Target, the cobalamin biosynthesis protein CbiX from Oceanospirillum: MQQQKKVLVLLAHGSRDPRWQEPFHQLTQQITESQNNPVYLAFMELCSPSLEEVVAQVDSQQYQQLEIIPLFFSAGRHLRHDVPQQIEELARKYPQLSIHLQGPIGLHPKMTQTLTELIQDM

Starting binder, a nanobody: QVQLAESGGGLVQAGGSLRLSCAASGRTSGLNSMGWFRQAPGKERDFVAGINLKDGSTYYADSVKGRFTITRDNYKNTLYLQMDSLKPEDTAVYYCKGNTVTIGGPPPDDVWGQGTLVTVSS

Backbone model:
């Protein structure tokens, strides 16, 4: 049984307002506690750290796979254009990594099911 | 999908040389880069050398710079690692890896070879 060592990166939009950022930090802590892979939080813009800054902090000589999980409800222009371009640059800088950008988590069937159940209770 | 097969490992005296080969088959056009990792007994799998398949740039771990050379034969779809001035600390199983950049969909399949053992005696 071969298991690739991977790093998970939660990717959020970003804001200059720390109050906007705080729920994402709390979520990242909860996710980190629920599993064995390292988990990092990155922002696309307006605050640190960026995706590139997070990847630079990772000990890339030990890790083989980068999983990027967009904390969005839908794929917008950033996920269709800007983030893929950043990923191509990261793949050049870190040739030892395979990189996977997941679809936005809000479109995952389990997310849809959870929202349906929550709204039924309202 | 891509299949990778390593060869060329063996026993060699310190100061000697070996050349490892990695034959790639299948959908190799989907790879962004290829490279070598190694795993010494009781240690984590570490990056050794890589080559970007788009522009041919090469990258080396500090511990092997000046001693190892990564090359690729596009005609034969084969990756090589020339290892010179070998030291006992180079003893490890050497793995060929193909790296992908994937956007959306499920995570990609494992793109590792089976490994080839290099033993460097003093």

The site centres on the target's S98–L101 strand, which pairs backbone to backbone with the binder's CDR3. CDR1 and CDR2 lie by target R92 and P95, while the framework meets target Q2, K5, Q64 and Q96. Numbering is sequential along each chain, without an antibody scheme, and all mutations are in the binder. Every structure and outcome here is computed, not measured.

Problem: Step 1 makes N99A and D110S in CDR3. How does it compare with the start?

Solution: It ranks about the same. A99 gives up the asparagine's hydrogen bond to the target's P95 backbone and its packing on Q96 and L97. S110 still bonds to target Q4, as the aspartate did. Neither original side chain seems essential here, and the start remains the running best.

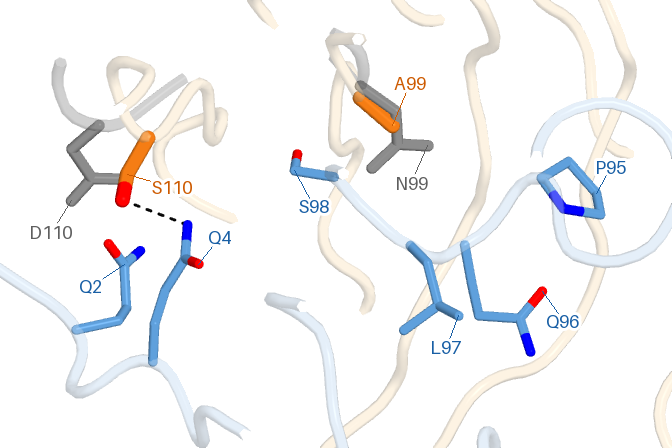
N99A and D110S near target Q4 and P95–S98, with old side chains gray, new ones orange and target residues blue. Here and below, any dashes link polar atoms that lie close in one sampled model; the description keeps to bonds found in a majority of the models.

Problem: Step 2 pairs T102S with D110S in CDR3. What happens?

Solution: The ranking is essentially unchanged. Without threonine's methyl group, S102 stops packing on target H100 but keeps its backbone bonds to I99 and L101. S110 bonds to and packs on target Q4. The strand pairing may matter more than the methyl. Neither mutation is kept.

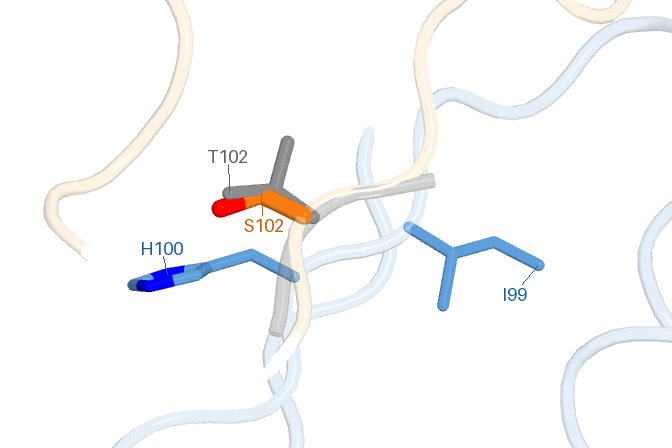
T102S beside target I99 and H100.

Problem: How do the neighbouring CDR3 mutations N99S and T100Y fare in step 3?

Solution: The design ranks better and becomes the running best. S99 packs on target S98, replacing contacts with P95–L97, and Y100 keeps the threonine's backbone bonds to target S98 and I99. Binder D110 takes over from K97 in bonding to target S98. Aromatic residues suit extended strands, which may help, but the contacts single out neither mutation.

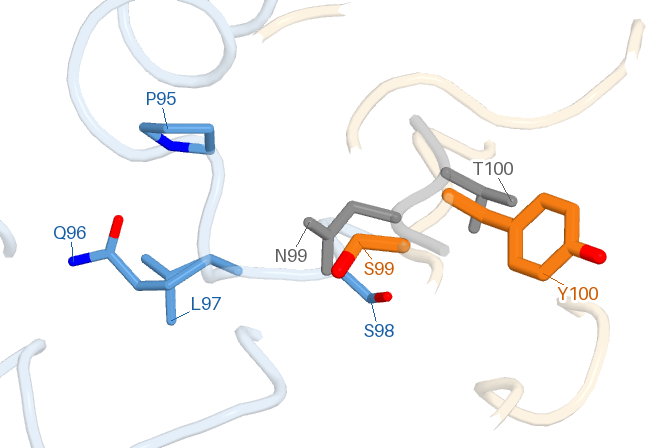
N99S and T100Y along target P95–S98.

Problem: Step 4 tries Y100S and I103Y in CDR3. Which way does the ranking move?

Solution: Predicted binding is much weaker. S100 loses the backbone bonds to target S98 and I99. Y103 packs on target L101 alone, whereas isoleucine also reached P84. Loosened strand pairing is a plausible cause, though the mutations are not separated. Both are dropped.

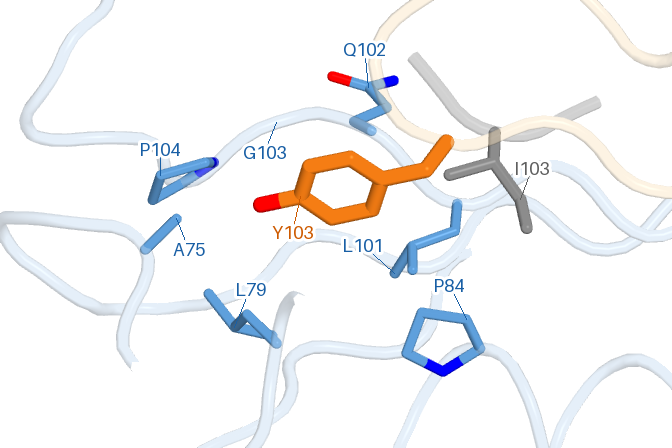
I103Y among target L79, P84 and L101.

Problem: What follows from N32S and S33G, both in CDR1, in step 5?

Solution: This pair ranks better and joins the running best. Position 32 gives up a faint contact with target A91, and G33 only grazes target P95, where serine packed and hydrogen-bonded. Elsewhere, binder K54 gains a salt bridge to target E88, and binder Y59 bonds to and packs on target Q61. Smaller CDR1 residues may let neighbouring CDR2 settle more favorably.

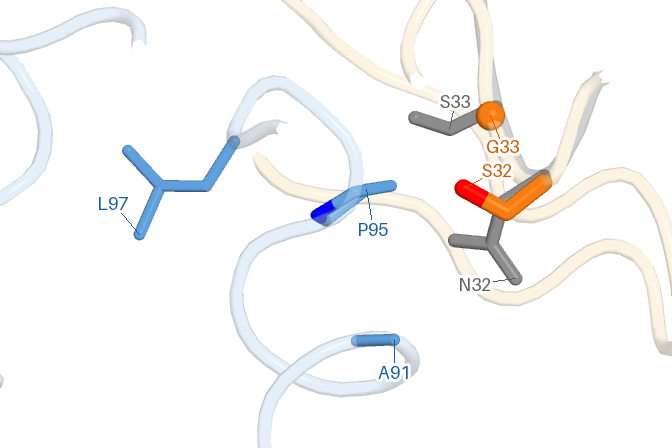
N32S and S33G near target A91, P95 and L97.

Problem: Step 6 combines G33M in CDR1 with D110S in CDR3. How does it rank?

Solution: It ranks far worse and is set aside. The prediction cannot place the binder reliably, so the new contacts are unknown. Methionine may crowd target P95. D110S was tolerated earlier, but the aspartate now bonds to target Q65 and S98, so its loss could also count.

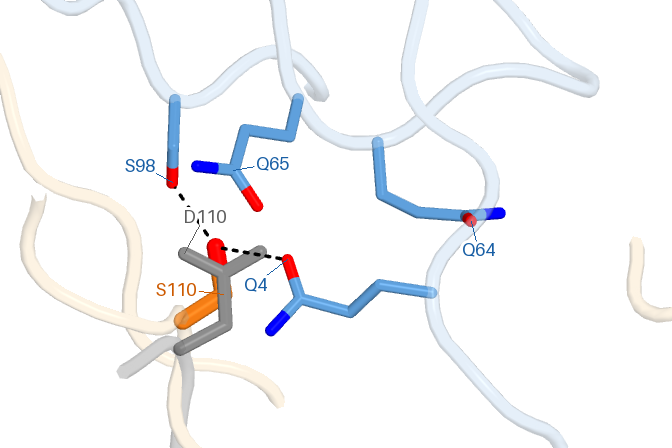
D110S near target Q4, Q64, Q65 and S98.

Problem: What do V101M and P107S in CDR3 do in step 7?

Solution: Predicted binding is weaker, and the running best stands. M101 packs on target I87, E88 and A91, where valine made little contact, and S107 packs on target H100 as proline did. However, binder K54 loses its salt bridge to target E88, and binder Y59 leaves Q61. Methionine may disturb that bridge, or the loop may miss proline's rigidity.

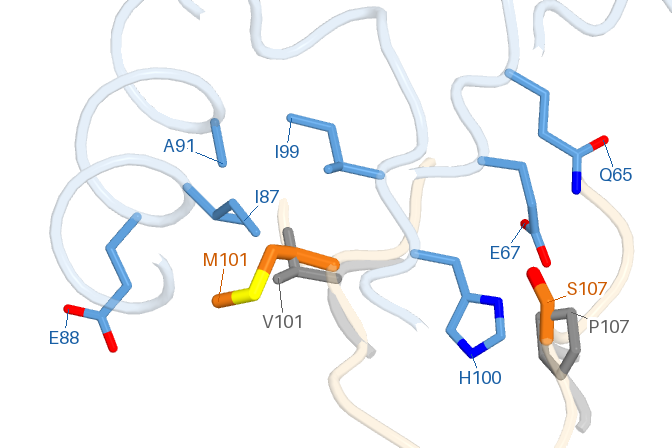
V101M and P107S with target I87, E88, A91 and H100.

Problem: Step 8 brings G33L to CDR1 and S99R to CDR3. What is the result?

Solution: The ranking falls sharply, and neither is kept. No dependable bound arrangement emerges. In the running best, G33 lies by target P95 and S99 bonds to the backbone of Q96. Two larger side chains may overfill the space beside this target loop.

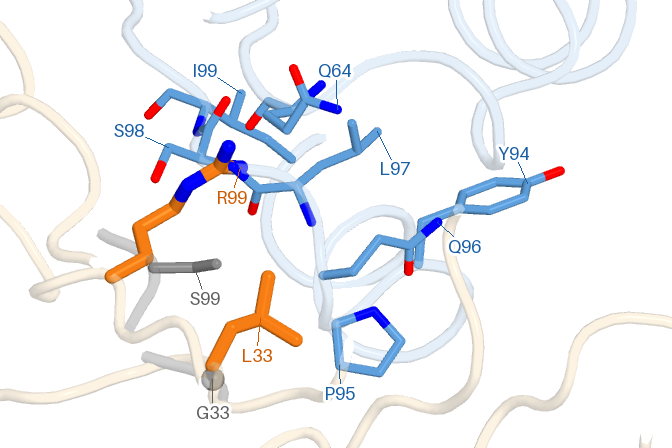
G33L and S99R overlaid on the earlier design's pose, near target Y94–I99.

Problem: How does the binder respond to K97V and G105Q in CDR3 in step 9?

Solution: It ranks much worse, so both are discarded. Its position on the target is uncertain. K97 had bonded to the backbone of target Q64 and Q96, which valine's nonpolar side chain cannot do. G105 had bonded through its backbone to target H100, perhaps in a turn that suits glycine. Either loss could be responsible.

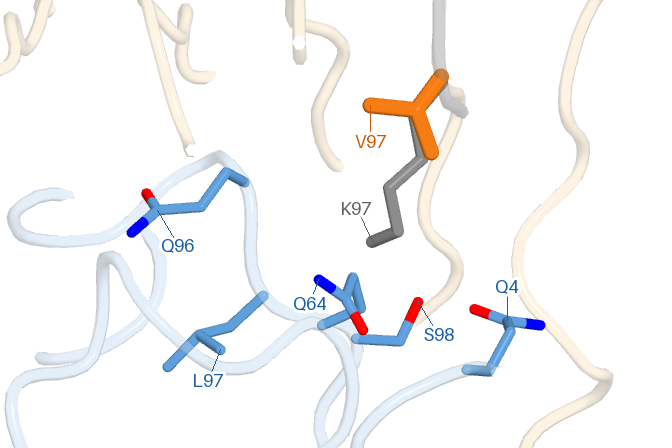
K97V overlaid on the earlier design's pose, near target Q64 and Q96.

Problem: Step 10 makes S99L and Y100W in CDR3. Where does it land?

Solution: Predicted binding is far weaker, leaving the running best unchanged. W100 keeps the backbone bonds and adds packing on target Q65 and S98–H100. L99 packs on target Q96 but lacks serine's bond to its backbone. Binder N52 and Y59 also lose bonds to target A91 and Q61, respectively. The added bulk may shift the binder at the expense of polar contacts.

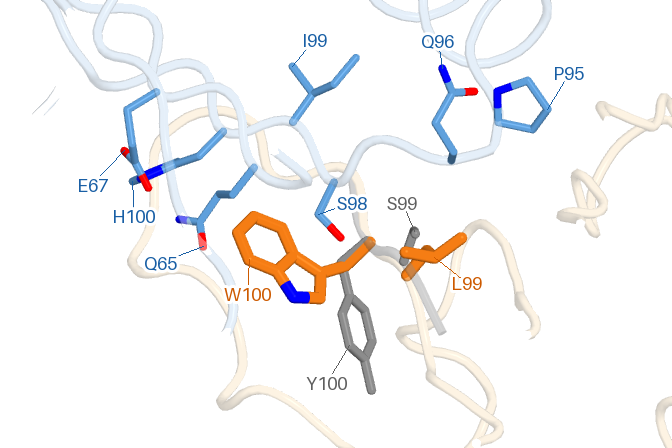
S99L and Y100W with target Q65, Q96 and S98–H100.

Problem: What comes of Y100S with D110Y, both in CDR3, in step 11?

Solution: The pair ranks far worse and is not carried forward. This time S100 keeps its backbone bonds, so broken pairing cannot explain both Y100S results. Y110 only packs on target Q4, giving up the aspartate's bonds to Q65 and S98. That polar patch may suit a compact hydrogen-bond acceptor better than a ring.

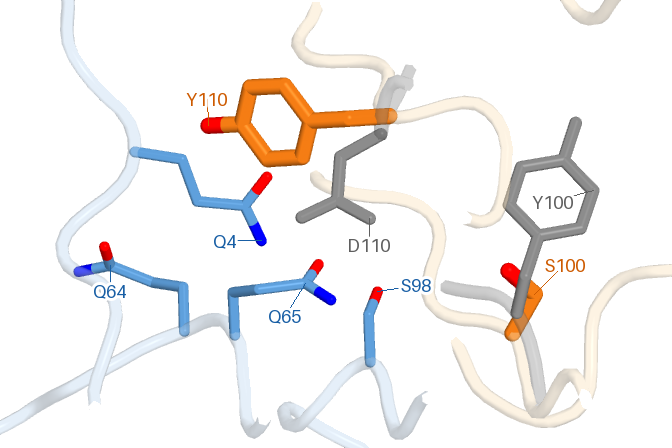
Y100S and D110Y near target Q4, Q65 and S98.

Problem: Step 12 joins S99L to Y100R in CDR3. How does it compare?

Solution: It ranks much worse and is dropped. The model gives no trustworthy placement. Leucine cannot make serine's side-chain bond to target Q96, and arginine puts a flexible, charged group where a ring stood beside the target strand. Since S99L and Y100 replacements recur in poorly ranked designs, both are suspects.

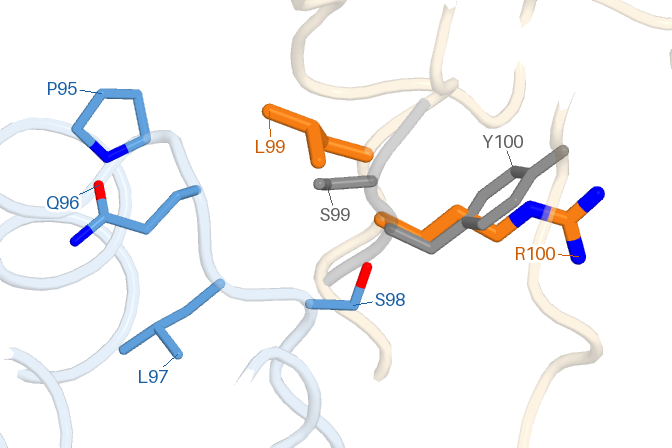
S99L and Y100R along target P95–S98.

Problem: What is the effect of G33I in CDR1 and G104N in CDR3 in step 13?

Solution: Predicted binding weakens greatly, and both glycines stay. The complex is too uncertain to read contacts from. G104 had paired with the backbone of target L101, a geometry asparagine might disturb. Like methionine and leucine, isoleucine at 33 may crowd target P95, although each came with a second mutation.

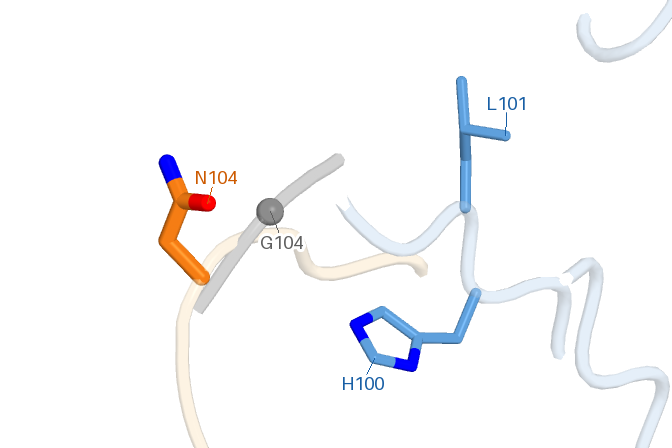
G104N overlaid on the earlier design's pose, beside target H100 and L101.

Problem: Step 14 tests K97Q and T102H in CDR3. What happens to the ranking?

Solution: It is far worse, so the running best holds. Q97 still bonds to the target's Q96 backbone but loses Q64, and binder S99 loses its bond to Q96. H102 preserves the strand pairing and adds packing on target H100. Lysine's reach and charge may be needed to bridge the two backbone sites, though histidine could share the blame.

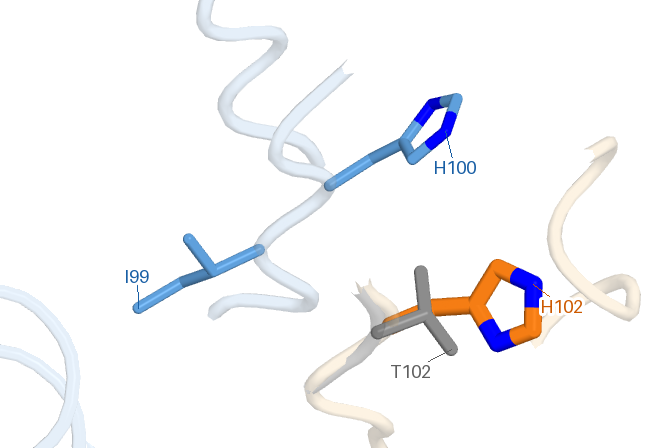
T102H beside target I99 and H100.

Problem: How do N52H in CDR2 and I103Y in CDR3 fare in step 15?

Solution: The design ranks better and becomes the running best. H52 trades a bond to the target's A91 backbone for packing on A91, and still packs on R92. Y103 covers target P84 and L101, a nonpolar patch suited to a ring. Binder Y59 and F47 leave target Q61 and bond to target D59 and Q62, respectively. Neither mutation is isolated, but I103Y is tolerated here, which points toward Y100S as the trouble in step 4.

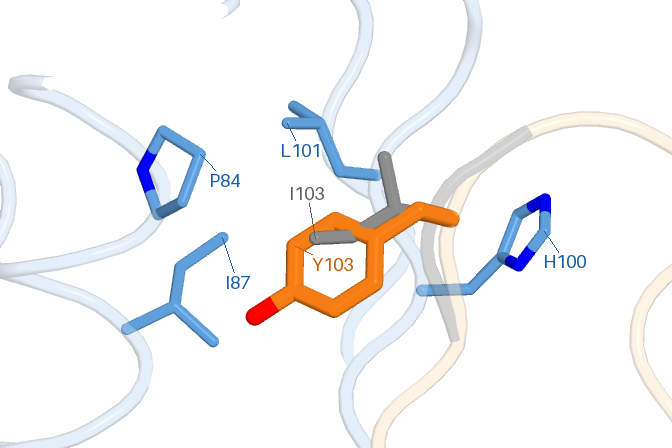
I103Y with target P84, I87, H100 and L101.

The overall best carries N32S, S33G, N52H, N99S, T100Y and I103Y. It ranks far better than the start, and its interface is predicted with confidence.

Final sequence: QVQLAESGGGLVQAGGSLRLSCAASGRTSGLSGMGWFRQAPGKERDFVAGIHLKDGSTYYADSVKGRFTITRDNYKNTLYLQMDSLKPEDTAVYYCKGSYVTYGGPPPDDVWGQGTLVTVSS

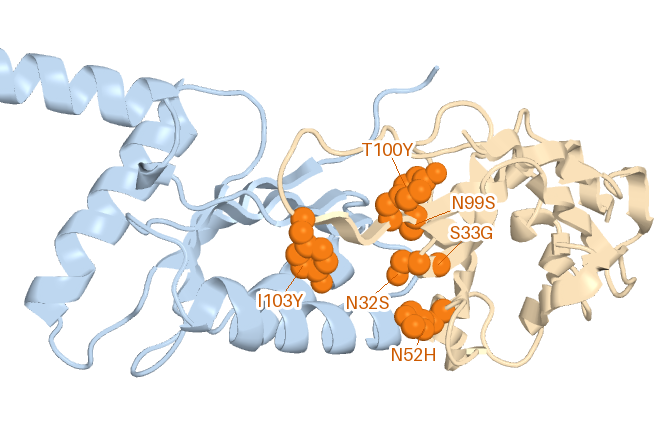
The final complex, with the target pale blue, the binder pale orange and side chains that differ from the start as orange spheres.

Against this target, the predictions favor a CDR3 that pairs with the S98–L101 strand through binder positions 100, 102 and 104. They favor tyrosine at 100, glycines at 104 and 105, and isoleucine or tyrosine at 103 over target P84 and L101. Binder K97 supplies a long, charged donor for the target's Q64 and Q96 backbone, S99 a small donor for Q96, and D110 an acceptor for Q65 and S98.

Outside CDR3, the favored design keeps positions 32 and 33 small and sets binder H52 and D55 against target R92. Binder Y59 covers target Y94–Q96, framework aromatics meet target Q64 and Q96, and binder E44 pairs with target K5.

The predictions argue against bulk at binder 33 or 99, replacing Y100 or K97, and trading hydrogen bonds or salt bridges for extra packing. Because the mutations come in pairs, these preferences remain inferences.